Student: A phenylalanine sits on a loop at this site, in a largely nonpolar stretch with charged residues nearby. The target is an archaeal iron-sulfur flavoprotein, and the design is a three-helix minibinder of 66 residues.

Target sequence: MKAIGIVGSPRKNGNTDILVSRVLEGAREAGLDTSKYLLNEMKYSGCQACEYCKSHDHCRLDDDVTKLLEEMKEADAVVFGSPIYFSLFSGQFKLMEDRMYSLIDAAFVPRLRPGKKAIIVTSQADAEVENYARAADDFALALKMLGFEVADIIRMVDGITPDAVLAKGELLDMARSAGAALGGR

Starting binder: GEEEKKELDRQIQILQKEAFELKKKLPPEEFEEIQKDRFKIMVDLFKRLMAASGRDKDDFFRFIRP

The predicted pose of the binder on its target:
Amino acid sequence: MKAIGIVGSPRKNGNTDILVSRVLEGAREAGLDTSKYLLNEMKYSGCQACEYCKSHDHCRLDDDVTKLLEEMKEADAVVFGSPIYFSLFSGQFKLMEDRMYSLIDAAFVPRLRPGKKAIIVTSQADAEVENYARAADDFALALKMLGFEVADIIRMVDGITPDAVLAKGELLDMARSAGAALGGR
Amino acid sequence: GEEEKKELDRQIQILQKEAFELKKKLPPEEFEEIQKDRFKIMVDLFKRLMAASGRDKDDFFRFIRP
Repeated sequence: MKAIGIVGSPRKNGNTDILVSRVLEGAREAGLDTSKYLLNEMKYSGCQACEYCKSHDHCRLDDDVTKLLEEMKEADAVVFGSPIYFSLFSGQFKLMEDRMYSLIDAAFVPRLRPGKKAIIVTSQADAEVENYARAADDFALALKMLGFEVADIIRMVDGITPDAVLAKGELLDMARSAGAALGGR
Repeated sequence: GEEEKKELDRQIQILQKEAFELKKKLPPEEFEEIQKDRFKIMVDLFKRLMAASGRDKDDFFRFIRP
């Protein structure tokens, strides 16, 4: 079994990266192979709205996100991490998210095997989790339409410094446990 | 409610798994014919999931198109 982590934060070793890494650590402890992808280190375009993926089984672009989408074929689980920027996901994450349009065909049949598990991870500076919950909640709906089982949404608040999560032991334990649960199937 | 969302998730998963397997097994023209009715059912389930999640059911198309 394999899990991949996707980090939409430009901050290497920041809150989002740390949380995604803890989920993957839990998955490794449960016996899954893991890989992690930092979107800010990848070269890719957003969706070109060409609709090529509705008459072919792949996106016509040939960039680092194309390779990431192919890696999802072999994965049993995907961990999606993004900070909340301007009430939405980061621009890097959103560009990749739009490319996931290639994962469903014109008849609304998922191109990936249905039932792959997804974990969504967000980090926000604001203390009130409900103020910006919509970004992850909307993404969870999109993932279900793409055939994923959304196993968990992990929401960090009070991310006032790049590594504030290191003081949040309970949240880090929850992230590790969510990853370990990926192996319970 | 949460019970309704869980049931909708289950039904969506079942239909998605069936469609995925049928697409692999059938000639494309035969699959497209069968999928016409299944497509309508899937759209209805997605709209109901949107509504149960506090969203406008007609926003469904915005979630699947860039």

How do they meet?

Tutor: That residue is the target's Phe108, which, along with its Met145, faces binder helices 2 and 3. Helix 1 follows the target loop from Val109 to Gly115. All structures and binding effects here are computed, not measured. Each trial is compared with the baseline, the best design so far, and its replacements carry forward only if it does better.

Student: Does the first trial, K23N, F31W and P66M, damage binding?

Tutor: It does; predicted binding suffers. Binder Asn23 trades a salt bridge with target Asp105 for a hydrogen bond. The bulkier Trp31 loses the packing on target Val109, and Met66 at the binder's tail leaves target Cys47 and Tyr101. Any of these could contribute.

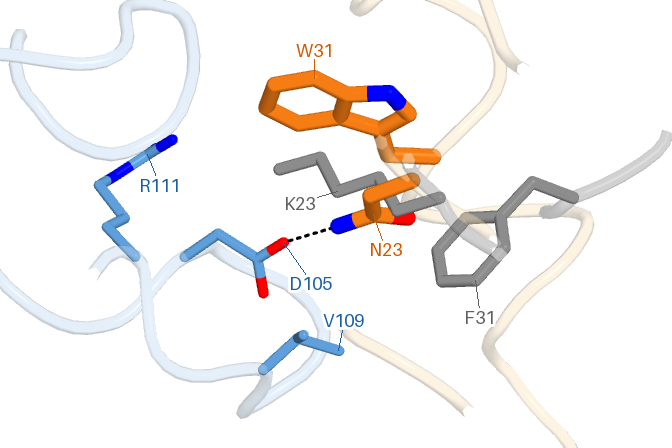
K23N and F31W, with old side chains gray, new ones orange, and target Asp105, Val109 and Arg111 blue. Throughout, dashed lines are the polar contacts of just the one model drawn; only those that persist from model to model count as bonds in the text.

Student: Does combining A19E, L49Q and I64N improve binding, or is it a liability?

Tutor: It's a predicted liability. Binder Glu19 and Gln49 still touch target Val109 and Leu141, respectively, while Asn64 in helix 3 keeps target Met145 but loses Phe108. All three put polar groups against nonpolar surface, where shedding water probably brings little return.

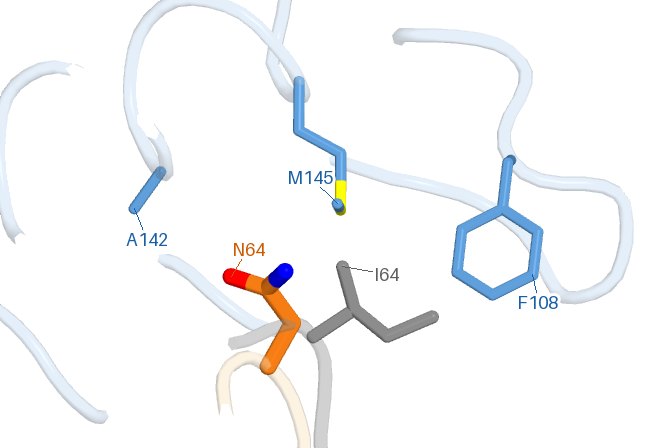
I64N with target Phe108, Ala142 and Met145.

Student: Should I expect I64V alone to leave binding intact, or change it?

Tutor: Expect a change for the worse. The binder's Ile64 rests on target Phe108 and Met145, whereas valine, one carbon smaller, only grazes Phe108. Neighboring binder Phe63 also loses target Asp138 and Leu141. Being nonpolar seems insufficient here without isoleucine's reach.

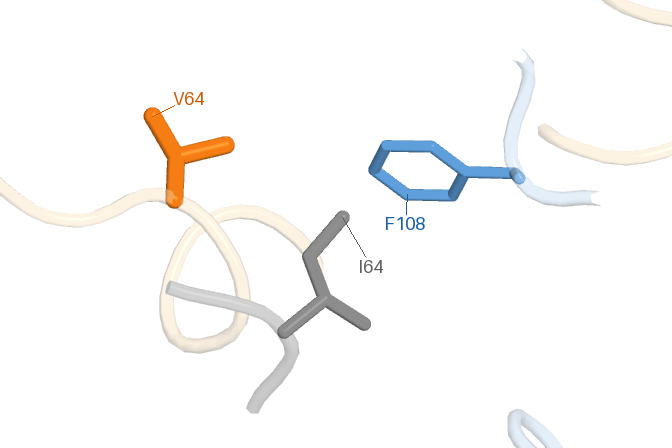
I64V beside target Phe108, with the old binder laid onto the new pose.

Student: For F20I, Q35F and I64K, which way does binding move, if at all?

Tutor: Sharply downward, in the prediction. In helix 1, Ile20 touches target Pro110 and Pro114 but lacks the old ring's contacts with Leu112 and Arg113. Binder Phe35 meets target Val109, giving up a hydrogen bond to the Ala107 backbone, and Lys64 finds no lasting partner. Their separate costs are unknown.

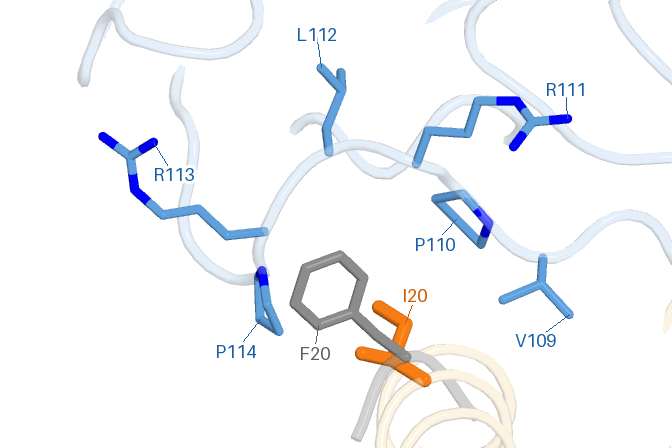
F20I with the target loop from Val109 to Pro114.

Student: Assess whether Q13H, F20P and M50F damage binding.

Tutor: They do; predicted binding suffers badly. No reliable bound arrangement emerges, so the new contacts are unknown. Previously, binder Gln13 bonded to the target backbone, Phe20 lay along the target loop, and Met50 touched target Met145. Proline lacks the backbone hydrogen a helix uses and may disrupt helix 1, but that is an inference.

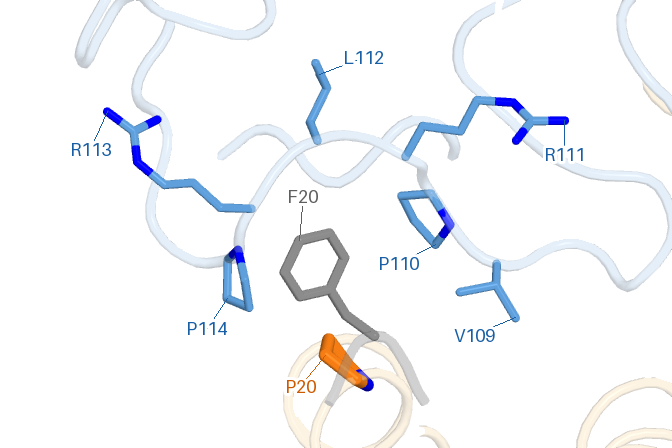
F20P with target residues Val109 through Pro114.

Student: Are K23F, F39K and F46Y an improvement or a liability?

Tutor: A large liability, as modelled. Binder Phe23 cannot keep the salt bridge to target Asp105. In helix 2, Lys39 and Tyr46 add hydrogen bonds to the target backbone, but the lysine also brings a charge beside target Phe108. The new bonds apparently fail to offset the costs.

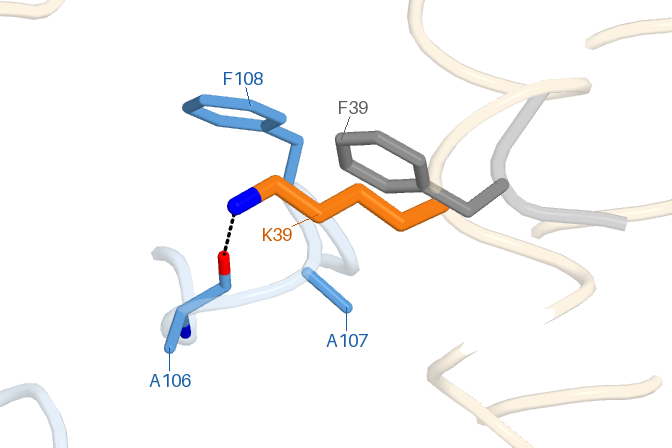
F39K with target Ala106, Ala107 and Phe108.

Student: Would D9Q, K23Y and S53F leave binding intact?

Tutor: No, it is predicted to become far worse, and the binder's placement is too uncertain to read. The replacements remove the charges that paired binder Asp9 with target Lys144 and binder Lys23 with target Asp105. They also put a large ring where a small serine met target Leu141. Lost attraction and crowding are both plausible.

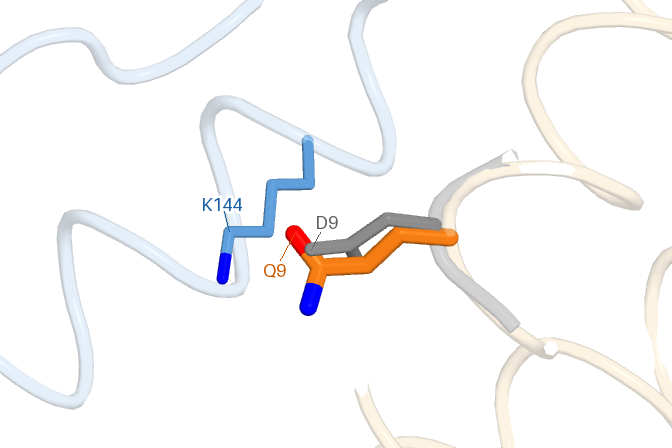
D9Q with target Lys144.

Student: For F61Y, what is the direction of any change?

Tutor: Downward: computed binding deteriorates. Phe61 in helix 3 only brushes target Phe108, and tyrosine, with its added hydroxyl, holds no consistent contact. Other contacts shift in both directions, so the structure offers no clear explanation.

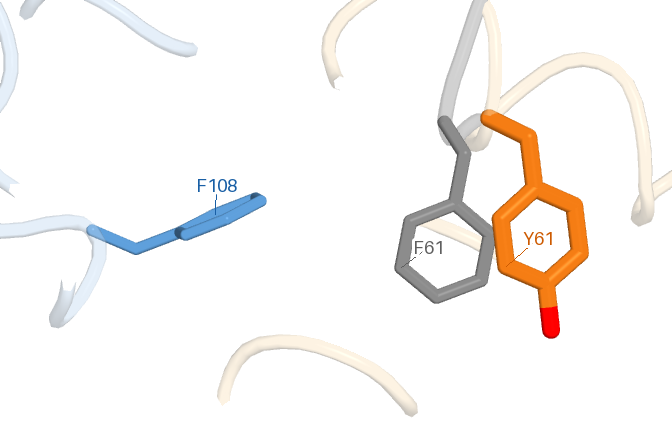
F61Y with target Phe108.

Student: Do A19I, F31A and F46S harm binding?

Tutor: They do, severely, according to the prediction, which gives no trustworthy placement of the binder. Its Ala19 and Phe31 had both rested on target Val109, and its Phe46 on target Met145. Removing two rings from helix 2 could cost interface packing or unsettle the fold, and the larger Ile19 may contribute too.

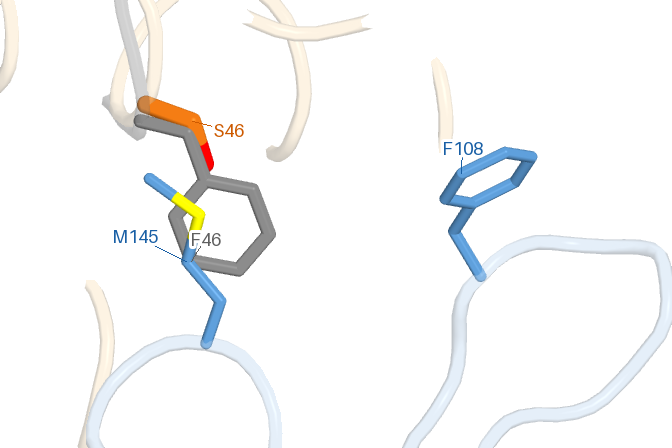
F46S with target Phe108 and Met145.

Student: Do D9E, Q13M and F20Y improve binding, or are they a liability?

Tutor: They improve predicted binding, and all three join the baseline. Binder Glu9 keeps the salt bridge to target Lys144. Met13 exchanges glutamine's hydrogen bonds to the backbone of target Gly115, Gly147 and Phe148 for packing on Pro114 and Gly115. Tyr20 retains the ring's contacts with target Leu112, Arg113 and Pro114. A flexible nonpolar chain plausibly suits the proline's surface, but no single replacement can take the credit.

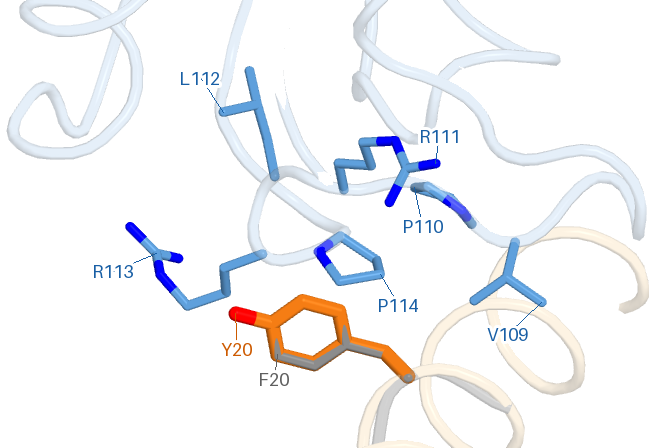
F20Y with the target loop from Val109 to Pro114.

Student: Should I expect A19L, R55V and F60L to change binding from this new baseline?

Tutor: Yes, expect it to be much worse. Val55, in a binder loop, touches target Leu141 but forfeits arginine's salt bridge to Asp138, even as it removes a like charge near Arg134. Binder Leu19 and Leu60 keep their positions' partners, yet Ile64 loses target Phe108 and Met145. Both the lost bridge and the disturbed packing may matter.

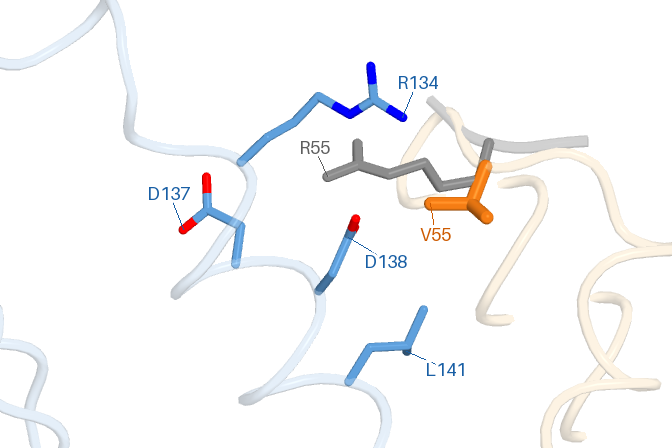
R55V with target Arg134, Asp137, Asp138 and Leu141.

Student: For F63L, indicate the direction of any change.

Tutor: Upward: predicted binding improves, and Leu63 enters the baseline. This helix 3 position still meets target Asp138, Leu141 and Ala142 but releases Met145, while binder Ile64 gains Ala142. The smaller side chain may let the helix settle more comfortably against the target.

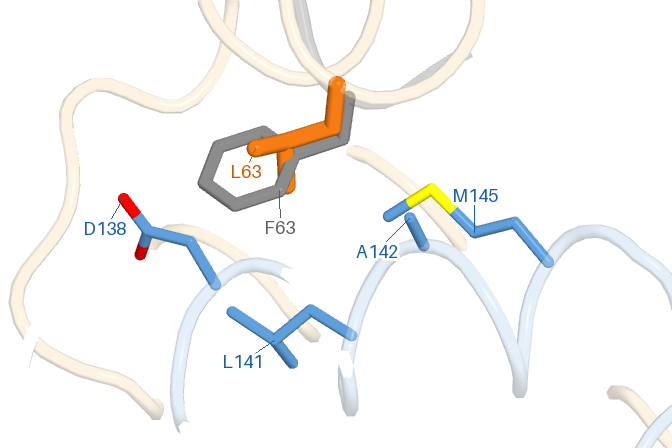
F63L with target Asp138, Leu141, Ala142 and Met145.

Student: Assess whether E9Y, Y20M and F39L damage binding.

Tutor: They do; modelled binding suffers greatly. Binder Tyr9 swaps the salt bridge with target Lys144 for backbone hydrogen bonds. Met20 touches target Val109 and Pro114 but leaves Leu112 and Arg113. Leu39 loses target Ala107, and binder Val43 and Phe46 lose Phe108, so the damage appears spread over two helices.

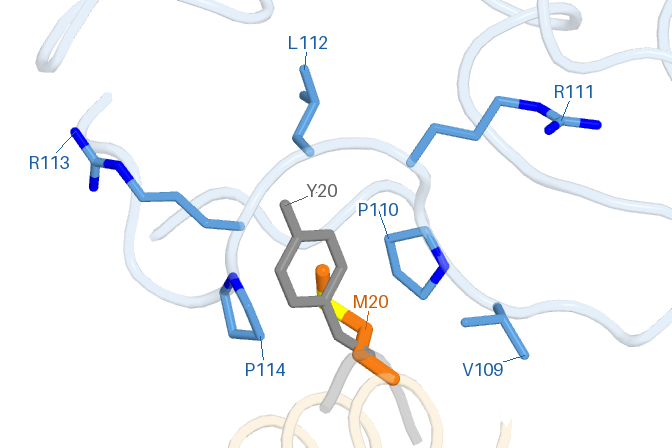
Y20M with target residues Val109 through Pro114.

Student: Is Q35K a help or a liability?

Tutor: Neither; it's predicted to be about neutral, and the baseline keeps Gln35. Lysine at this helix 2 position still lies against target Ala107 without bonding to its backbone, which suggests that this hydrogen bond contributes little.

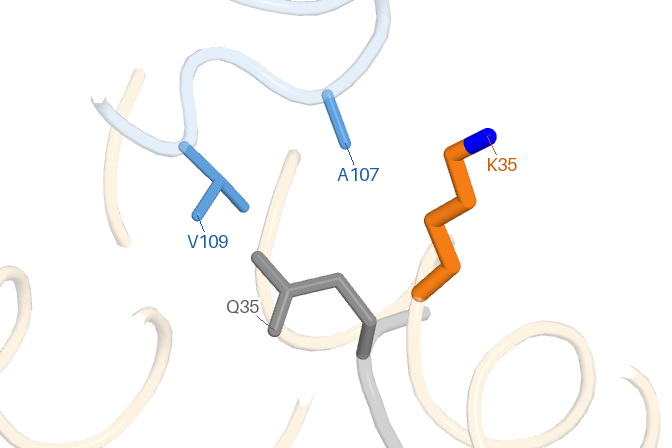
Q35K with target Ala107 and Val109.

Student: Will A19Y, F31N and L49F leave binding intact, or change it?

Tutor: Change it for the worse, by the prediction. Binder Tyr19 stays on target Val109, and Phe49 adds target Lys144 to its Leu141 contact. The small, polar Asn31, however, lets go of Val109. That fits the earlier trials replacing Phe31, though none isolates it.

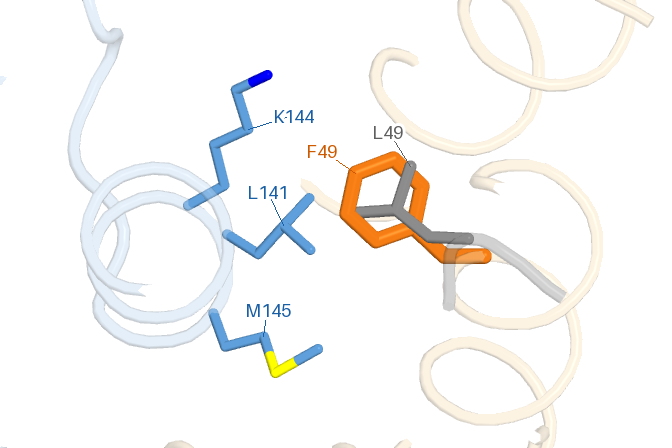
L49F with target Leu141, Lys144 and Met145.

Student: With E9Y alone, which direction does binding take, if any?

Tutor: Downward: predicted binding deteriorates. Binder Tyr9 still leans on target Lys144 and bonds to the Phe148 backbone, but the salt bridge is gone, and binder Ile64 loses target Phe108. An acid seems the better partner for that lysine. The drop is smaller than when Y20M and F39L came along, suggesting that pair added its own cost.

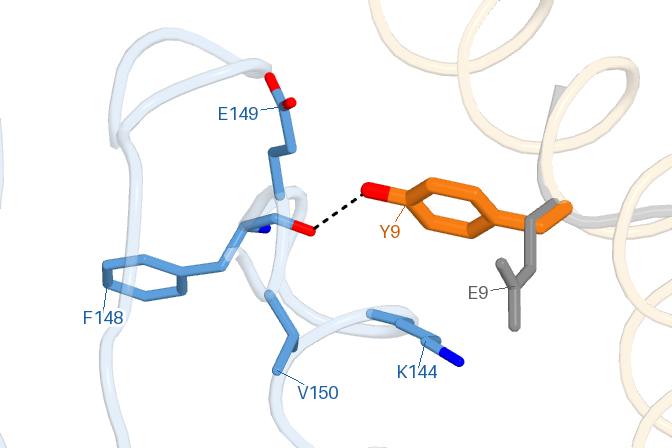
E9Y with target Lys144, Phe148, Glu149 and Val150.

Student: Do Y20L, M50L and L63F damage binding?

Tutor: They do; computed binding falls steeply. Binder Leu20 touches target Val109 instead of the stretch from Leu112 to Pro114, and Leu50 moves from target Met145 to Leu141. Phe63 regains Met145 but undoes a replacement that helped on its own. Losing the ring at position 20 probably adds to that cost.

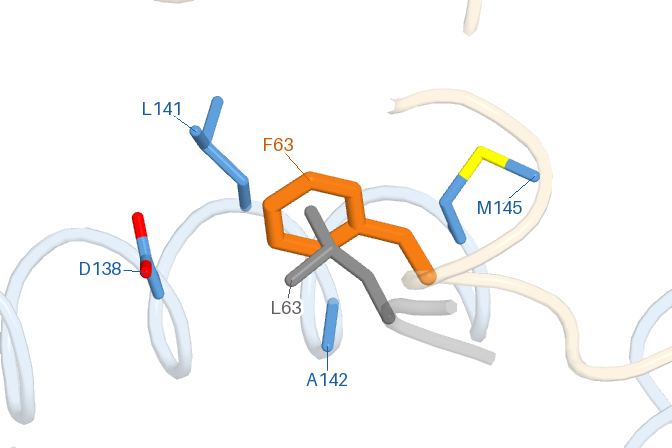
L63F with target Asp138, Leu141, Ala142 and Met145.

Student: Which design comes out best overall?

Tutor: The one carrying D9E, Q13M, F20Y and F63L. Its predicted binding is far better than the starting design's, and its interface is modelled with confidence.

Final binder: GEEEKKELERQIMILQKEAYELKKKLPPEEFEEIQKDRFKIMVDLFKRLMAASGRDKDDFFRLIRP

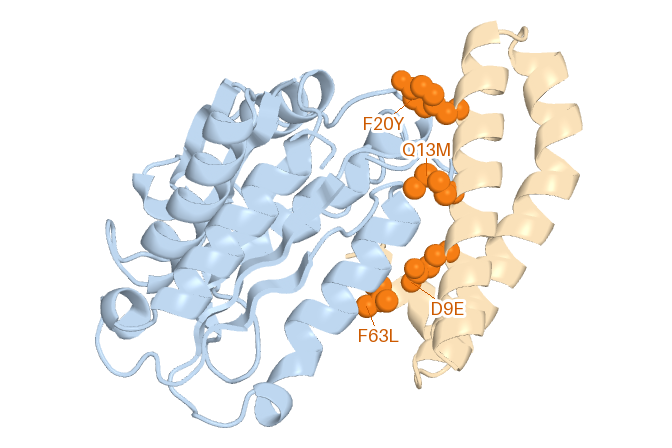
The final complex, with the target pale blue, the binder pale orange, and side chains that differ from the start as orange spheres.

Student: So what does this target want from a binder?

Tutor: The predictions favor nonpolar cover over target Phe108 and Met145, supplied by binder Phe39, Val43, Phe46, Met50, Phe60, Phe61 and Ile64. Single replacements show how particular helix 3 is: isoleucine beats valine at 64, phenylalanine beats tyrosine at 61, and leucine beats phenylalanine at nearby 63.

Along the target loop, they favor an aromatic ring at binder position 20, methionine at 13 and phenylalanine at 31, though that evidence comes from combined replacements. Around the edges, they favor an acid at binder position 9 for target Lys144 and, less certainly, binder Lys23 and Arg55 for target Asp105 and Asp138. Position 35 tolerates either glutamine or lysine.

They argue against putting polar or charged side chains on the nonpolar patch, placing proline within helix 1, stripping rings from helix 2, and trading salt bridges for hydrogen bonds.